Client: What is the target, and where does the binder sit on it?

Consultant: It is a RidA family protein from Pseudomonadota. The site is an exposed strand edge, flanked by a helix on one side and a neighbouring strand on the other. The structures and binding outcomes I describe all come from computation, with no laboratory measurement behind them.

Client: Here is the target sequence: MIQRFQVGKRLSEMAVYNGIAYLAGQVPEDDSLDMYGQTKQVLAEIDKWLAEAGTDKSRILMAQVFVANMIEFDDMNRAWDEWVAEGNSPPRAAIEAKLANPNWKVEIVVTAAI

And here is the starting binder, a 69-residue minibinder: MEEVDIEIDGVDARVFKEIDGDYQYYYVYFEDPQGEPKLMIFSFAEDMDYEEAAAWIDMFVLQYLAMNS

In silico complex, binder last:
């Protein structure tokens, strides 16, 4: 059975199936922040959804990072490195992509084991 | 930074590896389906097995290309 969280008309924020949590892409709440600030907000939202699933960032299986501009990659990493679970860093792929809101600098998609 | 032989099935790509602190980084240069140059940067734990890292790279580059075809 698939369990869905925050089900909207267009999307759910998370789905759980077979002990795996699949998060929708998380985006910054405050799009006026710099890359470091926006990334911190995105990571905090990820922590919230993982907790709702009964898991945490130490059990993340894979992270996909979309950055609006690769020039800011190091600023994204600075926020990431402060947050990541020591000894349990997930595989991560980062790529440049045009995001739906032009003021969003970052979007992150994760999957996690519960 | 060292160029490494990682094959991505059906993709003409160049891959460069760098170890920095607690991470291994792989810089993967390829073309998207429209012929535009792309860079995907993978980071893994410093002790991740090379063949496992290569499998992740293969899977996600191919997934990206399929989604953007």
């Amino acid at each position: 059975m698939i369990q869905r969280f925050q089900v909207g008309k267009r999307l759910s924020e998370m789905a759980v199936y077979n002990g795996i949590a699949y998060l929708a892409g998380q985006v910054p709440e405050d799009d006026s922040l710099d890359m470091y600030g926006q990334t911190k907000q995105v990571l905090a939202e990820i922590d919230k959804w993982l907790a709702e699933a009964g898991t945490d960032k130490s059990r993340i299986l894979m992270a996909q990072v979309f950055v609006a501009n690769m020039i800011e990659f190091d600023d994204m990493n600075r926020a990431w490195d402060e947050w990541v679970a020591e000894g349990n860093s997930p595989p991560r792929a980062a790529i440049e992509a045009k995001l739906a809101n032009p003021n969003w600098k970052v979007e992150i998609v994760v999957t996690a084991a519960i | 930074m060292e160029e490494v032989d990682i094959e991505i099935d059906g993709v003409d790509a160049r891959v460069f590896k760098e170890i920095d602190g607690d991470y291994q980084y792989y810089y993967v240069y390829f073309e998207d389906p429209q012929g535009e140059p792309k860079l995907m940067i993978f980071s893994f734990a410093e002790d991740m097995d090379y063949e496992e890292a290569a499998a992740w790279i293969d899977m996600f580059v191919l997934q990206y290309l399929a989604m953007n075809s």

How do they fit together?

Consultant: The binder's third strand pairs with the target's edge strand, through backbone hydrogen bonds from binder Ile41 to target Ala94 and from binder Ser43 to target Arg92. Binder Met40, Phe42 and Phe44 cover the target stretch from Pro91 to Ile95. The binder's helix adds Trp56, Phe60 and Tyr64, which between them reach target Met62, Gln64, Pro91 and Ile95. Each candidate is judged against the baseline, the best design so far.

Client: Does the swap Tyr25Ser make the binder bind the target better?

Consultant: No, predicted binding stays about the same. Tyr25, on the binder's second strand, only grazes target Asn77 and Arg92, and serine makes no lasting contact. The ring seems to contribute little, and the starting design remains the baseline.

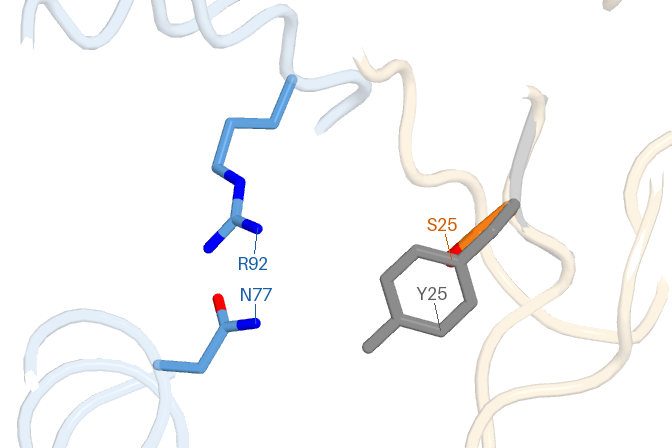
Tyr25Ser near target Asn77 and Arg92, with the old side chain gray, the new one orange and the target's residues blue. Only one of the repeated predictions is pictured each time, with dashes for its possible hydrogen bonds; some don't hold up in repeat predictions, and the text doesn't count them.

Client: Is Leu39Met together with Phe60Thr harmful or helpful?

Consultant: Neither, according to the predictions. On the binder's pairing strand, Leu39 merely brushes the target, while methionine settles against target Met70. In the binder's helix, threonine keeps Phe60's contact with target Met62 but loses Gln64. A gain may offset a loss, or both may be minor. Neither swap is kept.

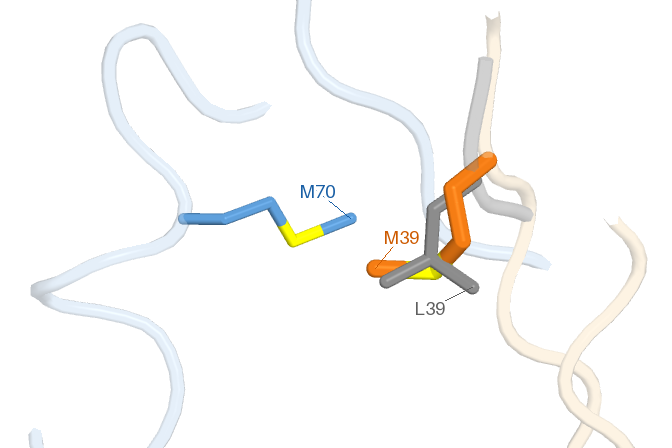
Leu39Met beside target Met70.

Client: Would Lys38Met with Tyr64Glu tighten or loosen the grip?

Consultant: Loosen it, the modelling suggests, and no reliable bound arrangement emerges. In the baseline, binder Lys38 lies early in the pairing strand, just within reach of target Glu96, and binder Tyr64 rests on target Ile95. The pair removes a positive charge near an acid and puts a negative one by a hydrophobic side chain. Either could matter, and both are dropped.

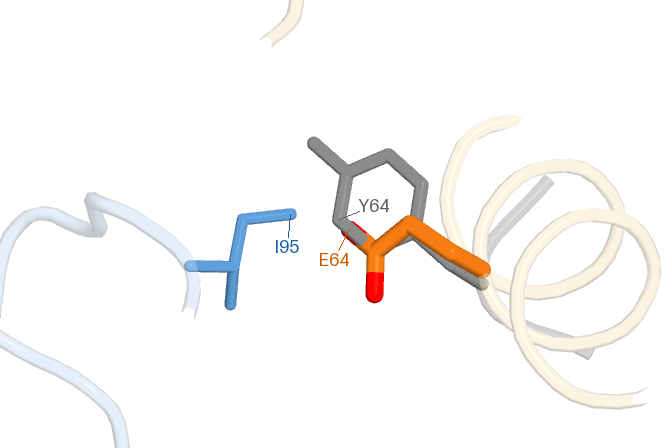
Tyr64Glu beside target Ile95.

Client: What happens to binding in the variant with Tyr23Arg and Ile41Tyr?

Consultant: It likely falls a long way, and the complex cannot be placed with confidence. Tyr23, on the binder's second strand, skims target Trp80, Asp81, Val84 and Ser89. Binder Ile41 is more central, fitting against target Met70 and Phe73 while its backbone bonds to Ala94. Tyrosine may be too large there, though the arginine could share the blame. The baseline stands.

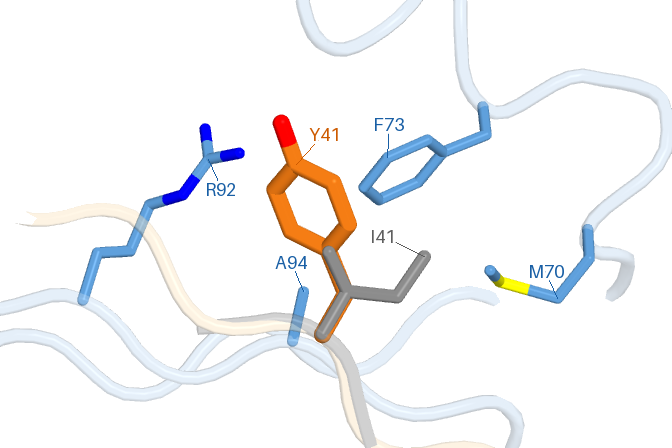
Ile41Tyr among target Met70, Phe73, Arg92 and Ala94.

Client: Would the binder bind better or worse after Ser43Gln and Phe44Trp?

Consultant: Much worse, by prediction, with no trustworthy model of the complex. Binder Ser43 holds target Arg92 through both backbone pairing and a further hydrogen bond, and binder Phe44 lies against target Pro91. Enlarging these neighbours may crowd the end of the paired strands, but this candidate cannot separate their effects. Both are set aside.

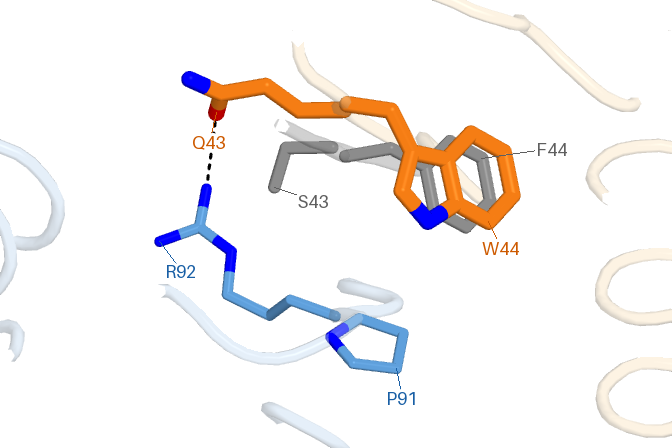
Ser43Gln and Phe44Trp by target Pro91 and Arg92.

Client: Do Asp20Glu and Glu46Lys improve binding?

Consultant: Yes, predicted binding goes up. Position 20 is on the binder's first strand and position 46 is in a loop after the pairing strand. Neither holds a steady contact with the target before or after, so the contacts do not explain the gain. Making this acidic binder less negative might help, but that is a guess. Both swaps enter the baseline.

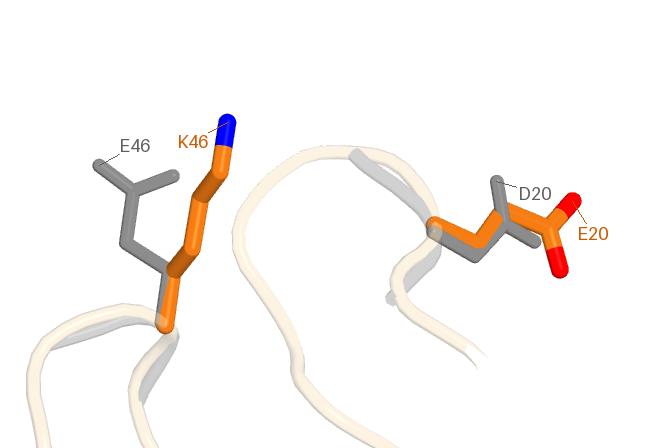
Asp20Glu and Glu46Lys, with no target residue near enough to draw.

Client: Is the combination of Phe42Leu and Ser43Glu harmful or helpful?

Consultant: Helpful, the predictions say. Leucine covers target Ala93, as phenylalanine did. Glutamate keeps the backbone pairing with target Arg92, lies along its side chain and forms a salt bridge with it, although it also comes close to the like charge of target Asp81.

Elsewhere, binder Phe30 now meets target Ile95, binder Lys38 bonds to the backbone of target Glu96, and binder Phe60 reaches target Pro91. That suggests the interface has settled more closely, without showing which swap is responsible. Both are carried forward.

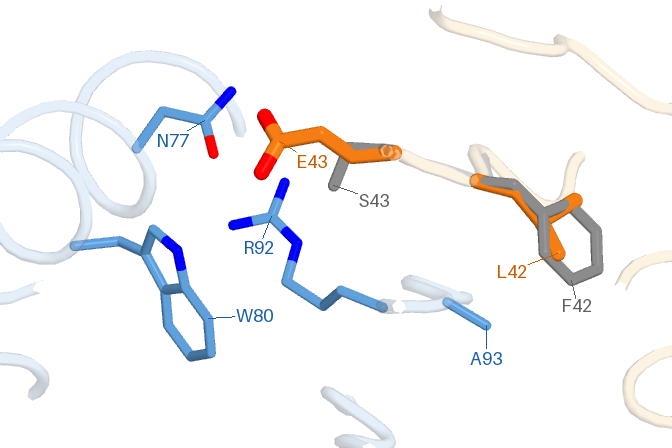
Ser43Glu and Phe42Leu with target Asn77, Trp80, Arg92 and Ala93.

Client: Would Glu43Gln plus Tyr64Glu tighten or loosen the grip?

Consultant: Neither, in the predictions. Glutamine trades the salt bridge to target Arg92 for a hydrogen bond, keeps the backbone pairing and removes the charge near target Asp81. Binder Glu64 still rests on target Ile95, while binder Lys38 loses its bond to Glu96. The baseline is unchanged.

Gln43 and Glu64 each appeared in an earlier losing pair, so their partners then, Phe44Trp and Lys38Met, look more suspect. The surrounding sequence has changed, though, so that is only an inference.

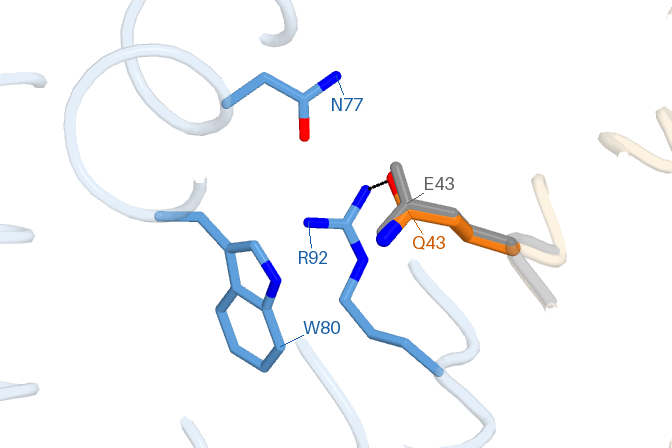
Glu43Gln near target Asn77, Trp80 and Arg92.

Client: What happens to binding with Phe44Trp alone?

Consultant: It is predicted to drop sharply. Binder Phe44 sits well against target Pro91, whereas tryptophan hardly reaches it, and neighbouring Glu43 loses its backbone hydrogen bond to target Arg92. The larger ring probably fails to fit and pries this end of the strand away. That could also account for the earlier loss involving Trp44. Phenylalanine stays.

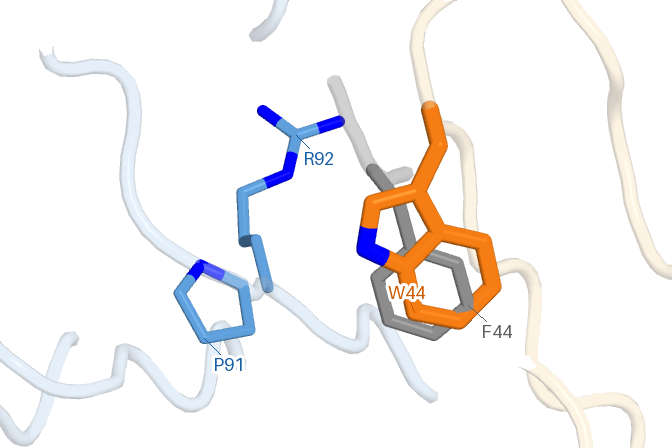
Phe44Trp next to target Pro91 and Arg92.

Client: Would the binder do better or worse after Pro37Asp and Trp56Ile?

Consultant: Far worse, the modelling indicates, leaving the bound position uncertain. Binder Pro37, at the start of the pairing strand, has no regular target contact. Trp56, in the binder's helix, spans target Met62 and Pro91, which the much smaller isoleucine is unlikely to manage. Losing the proline might also disturb the binder's own shape. Neither swap is retained.

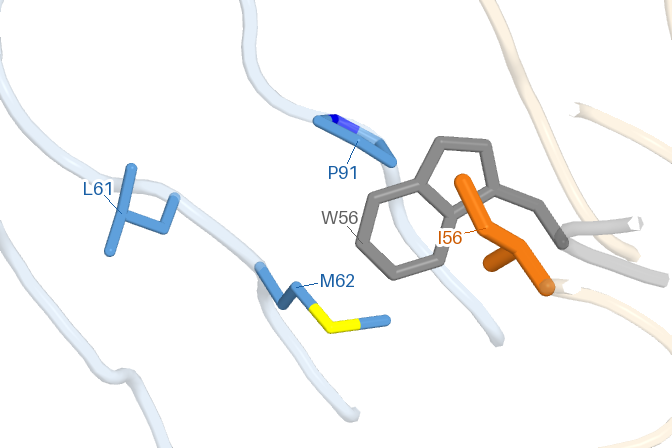
Trp56Ile facing target Leu61, Met62 and Pro91.

Client: Does Ile41Glu make the binder bind better?

Consultant: No, predicted binding is much weaker. Glutamate keeps the backbone bond to target Ala94 and the contact with Phe73, and even gains a salt bridge to Arg92, but it loses Met70. Partly burying a charge on this greasy patch probably costs more than the salt bridge returns. Together with the tyrosine candidate, this points to a compact hydrophobic side chain, and Ile41 remains.

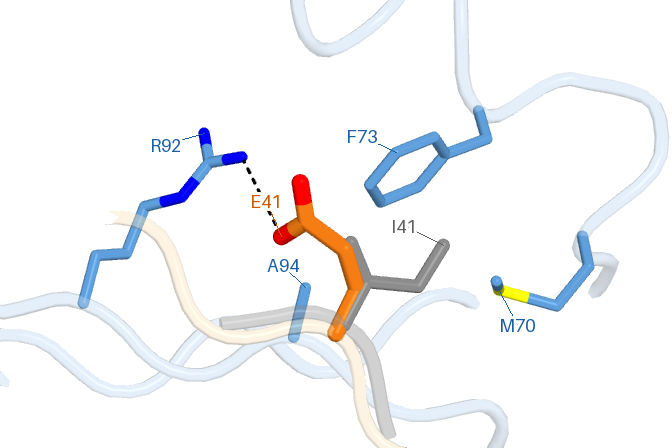
Ile41Glu among target Met70, Phe73, Arg92 and Ala94.

Client: Are Leu42Ile and Trp56Phe together harmful or helpful?

Consultant: Harmful, going by the predictions. Binder Ile42 still covers target Ala93. Binder Phe56 keeps target Pro91 but no longer reaches Met62, and binder Glu43 is no longer close to target Asp81. Lost coverage of Met62 is a plausible cause, consistent with the Trp56Ile candidate, although isoleucine's different branching at 42 may also count. The baseline holds.

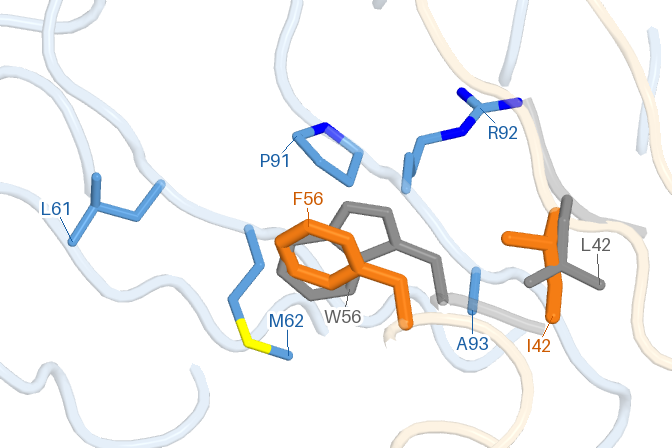
Trp56Phe and Leu42Ile with target Leu61, Met62, Pro91, Arg92 and Ala93.

Client: Would Leu42Val with Phe60Ile tighten or loosen the grip?

Consultant: Loosen it greatly, by prediction, with no dependable docked structure. In the baseline, binder Leu42 covers target Ala93, and binder Phe60 spreads over target Met62, Pro91, Arg92 and Ala93. Shrinking both may leave a hollow in the middle of the interface. Threonine at 60 was tolerated earlier, when position 42 was still phenylalanine, so the combined loss of bulk may be what matters. Both are discarded.

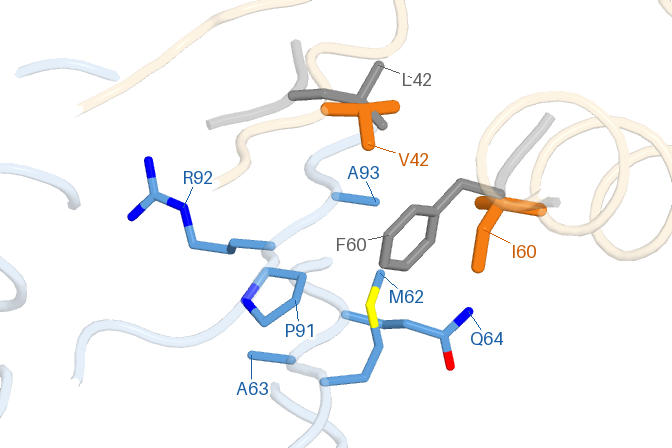
Phe60Ile and Leu42Val with target Met62, Ala63, Gln64, Pro91, Arg92 and Ala93.

Client: What happens to binding in the variant with Phe30Leu and Leu39Ile?

Consultant: It likely goes down. Phe30, on the binder's second strand, leans on target Ile95, and leucine loses that contact. Binder Ile39 touches the target only lightly, much as leucine does. Binder Lys38 also loses its bond to target Glu96, and binder Glu43 is no longer near Asp81. The missing ring is the more obvious explanation, but it is not isolated. Neither swap is kept.

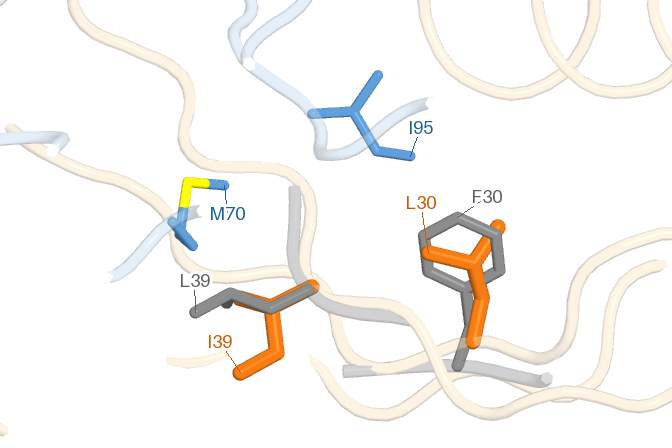
Leu39Ile and Phe30Leu near target Met70 and Ile95.

Client: Would the binder bind better or worse after Glu43Ser?

Consultant: Better, the predictions indicate. Restoring serine gives up the salt bridge but keeps the backbone pairing and a hydrogen bond to target Arg92. The like charge near target Asp81 disappears, and binder Tyr23 now hydrogen bonds to that aspartate. Glutamine also removed the charge, with no net gain in its paired candidate, so serine's small size may matter too.

This becomes the baseline. It differs from the design that first gained Glu20 and Lys46 only by Phe42Leu, so the leucine is beneficial in its own right in these models.

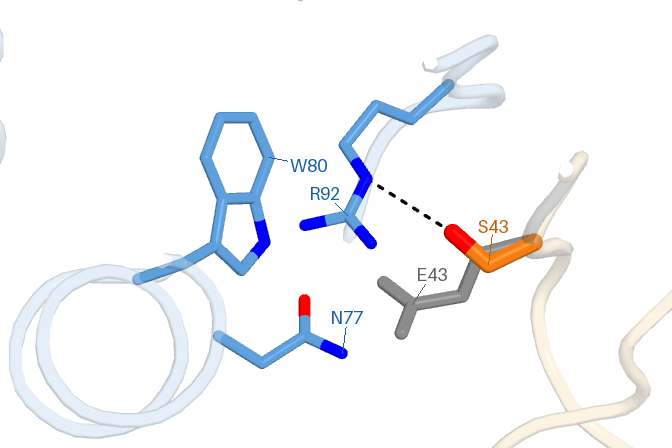
Glu43Ser near target Asn77, Trp80 and Arg92.

Client: Does Asp49Pro make the binder bind better?

Consultant: No, binding is expected to stay about the same. Position 49 lies in the loop before the binder's helix, and neither residue makes a steady target contact. The loop appears to accept proline without benefit, so Asp49 stays.

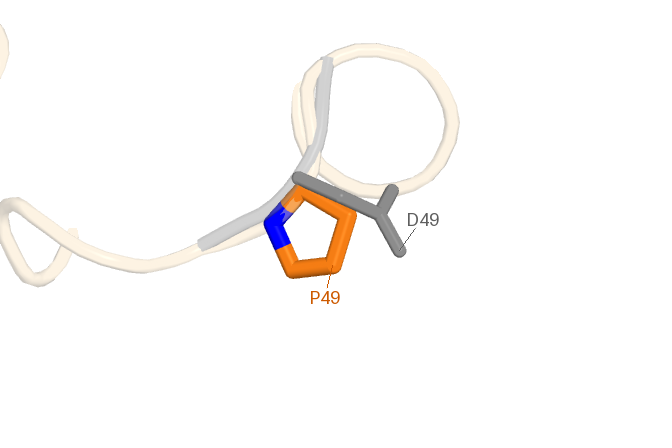
Asp49Pro, with no target residue close enough to show.

Client: Which design is best overall?

Consultant: The one carrying Asp20Glu, Phe42Leu and Glu46Lys, with Ser43 restored. Its predicted binding is far better than the starting design's, and its interface is modelled with confidence.

Its sequence is: MEEVDIEIDGVDARVFKEIEGDYQYYYVYFEDPQGEPKLMILSFAKDMDYEEAAAWIDMFVLQYLAMNS

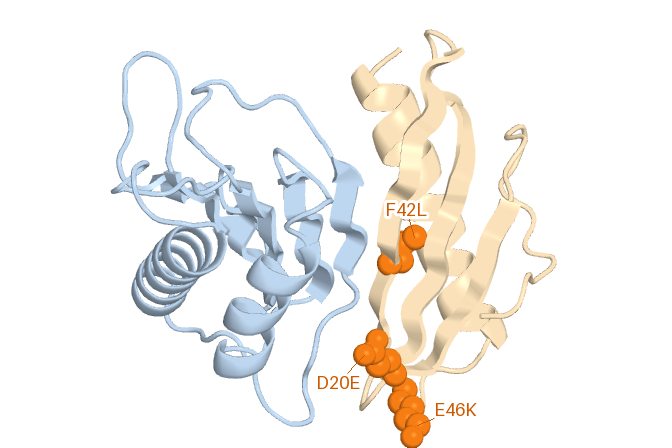
The whole final complex, with the target pale blue, the binder pale orange and the side chains that differ from the start as orange spheres.

Client: So what does this target want from a binder?

Consultant: The predictions favor a strand paired with the target's edge, with binder positions 41 and 43 bonding to target Ala94 and Arg92. Along it, they favor compact, hydrophobic Ile41 against target Met70 and Phe73, Leu42 over Ala93, small, neutral Ser43 by Arg92, and Phe44 on Pro91.

Around that strand, the best model has broad hydrophobic cover. Binder Trp56, Met59 and Phe60 gather on target Met62, with both rings also reaching Pro91, while binder Phe30, Met40 and Tyr64 meet target Ile95. Binder Tyr23 adds a hydrogen bond to target Asp81. Glu20 and Lys46 are favored as a pair, for reasons the contacts do not show.

The predictions argue most clearly against glutamate at 41 and tryptophan at 44. Paired swaps also caution against a bulky ring at 41, smaller side chains at 30 or 56, and shrinking 42 and 60 together. A salt bridge to target Arg92 is not worth pursuing for its own sake, since the uncharged residue is predicted to bind better at both 41 and 43.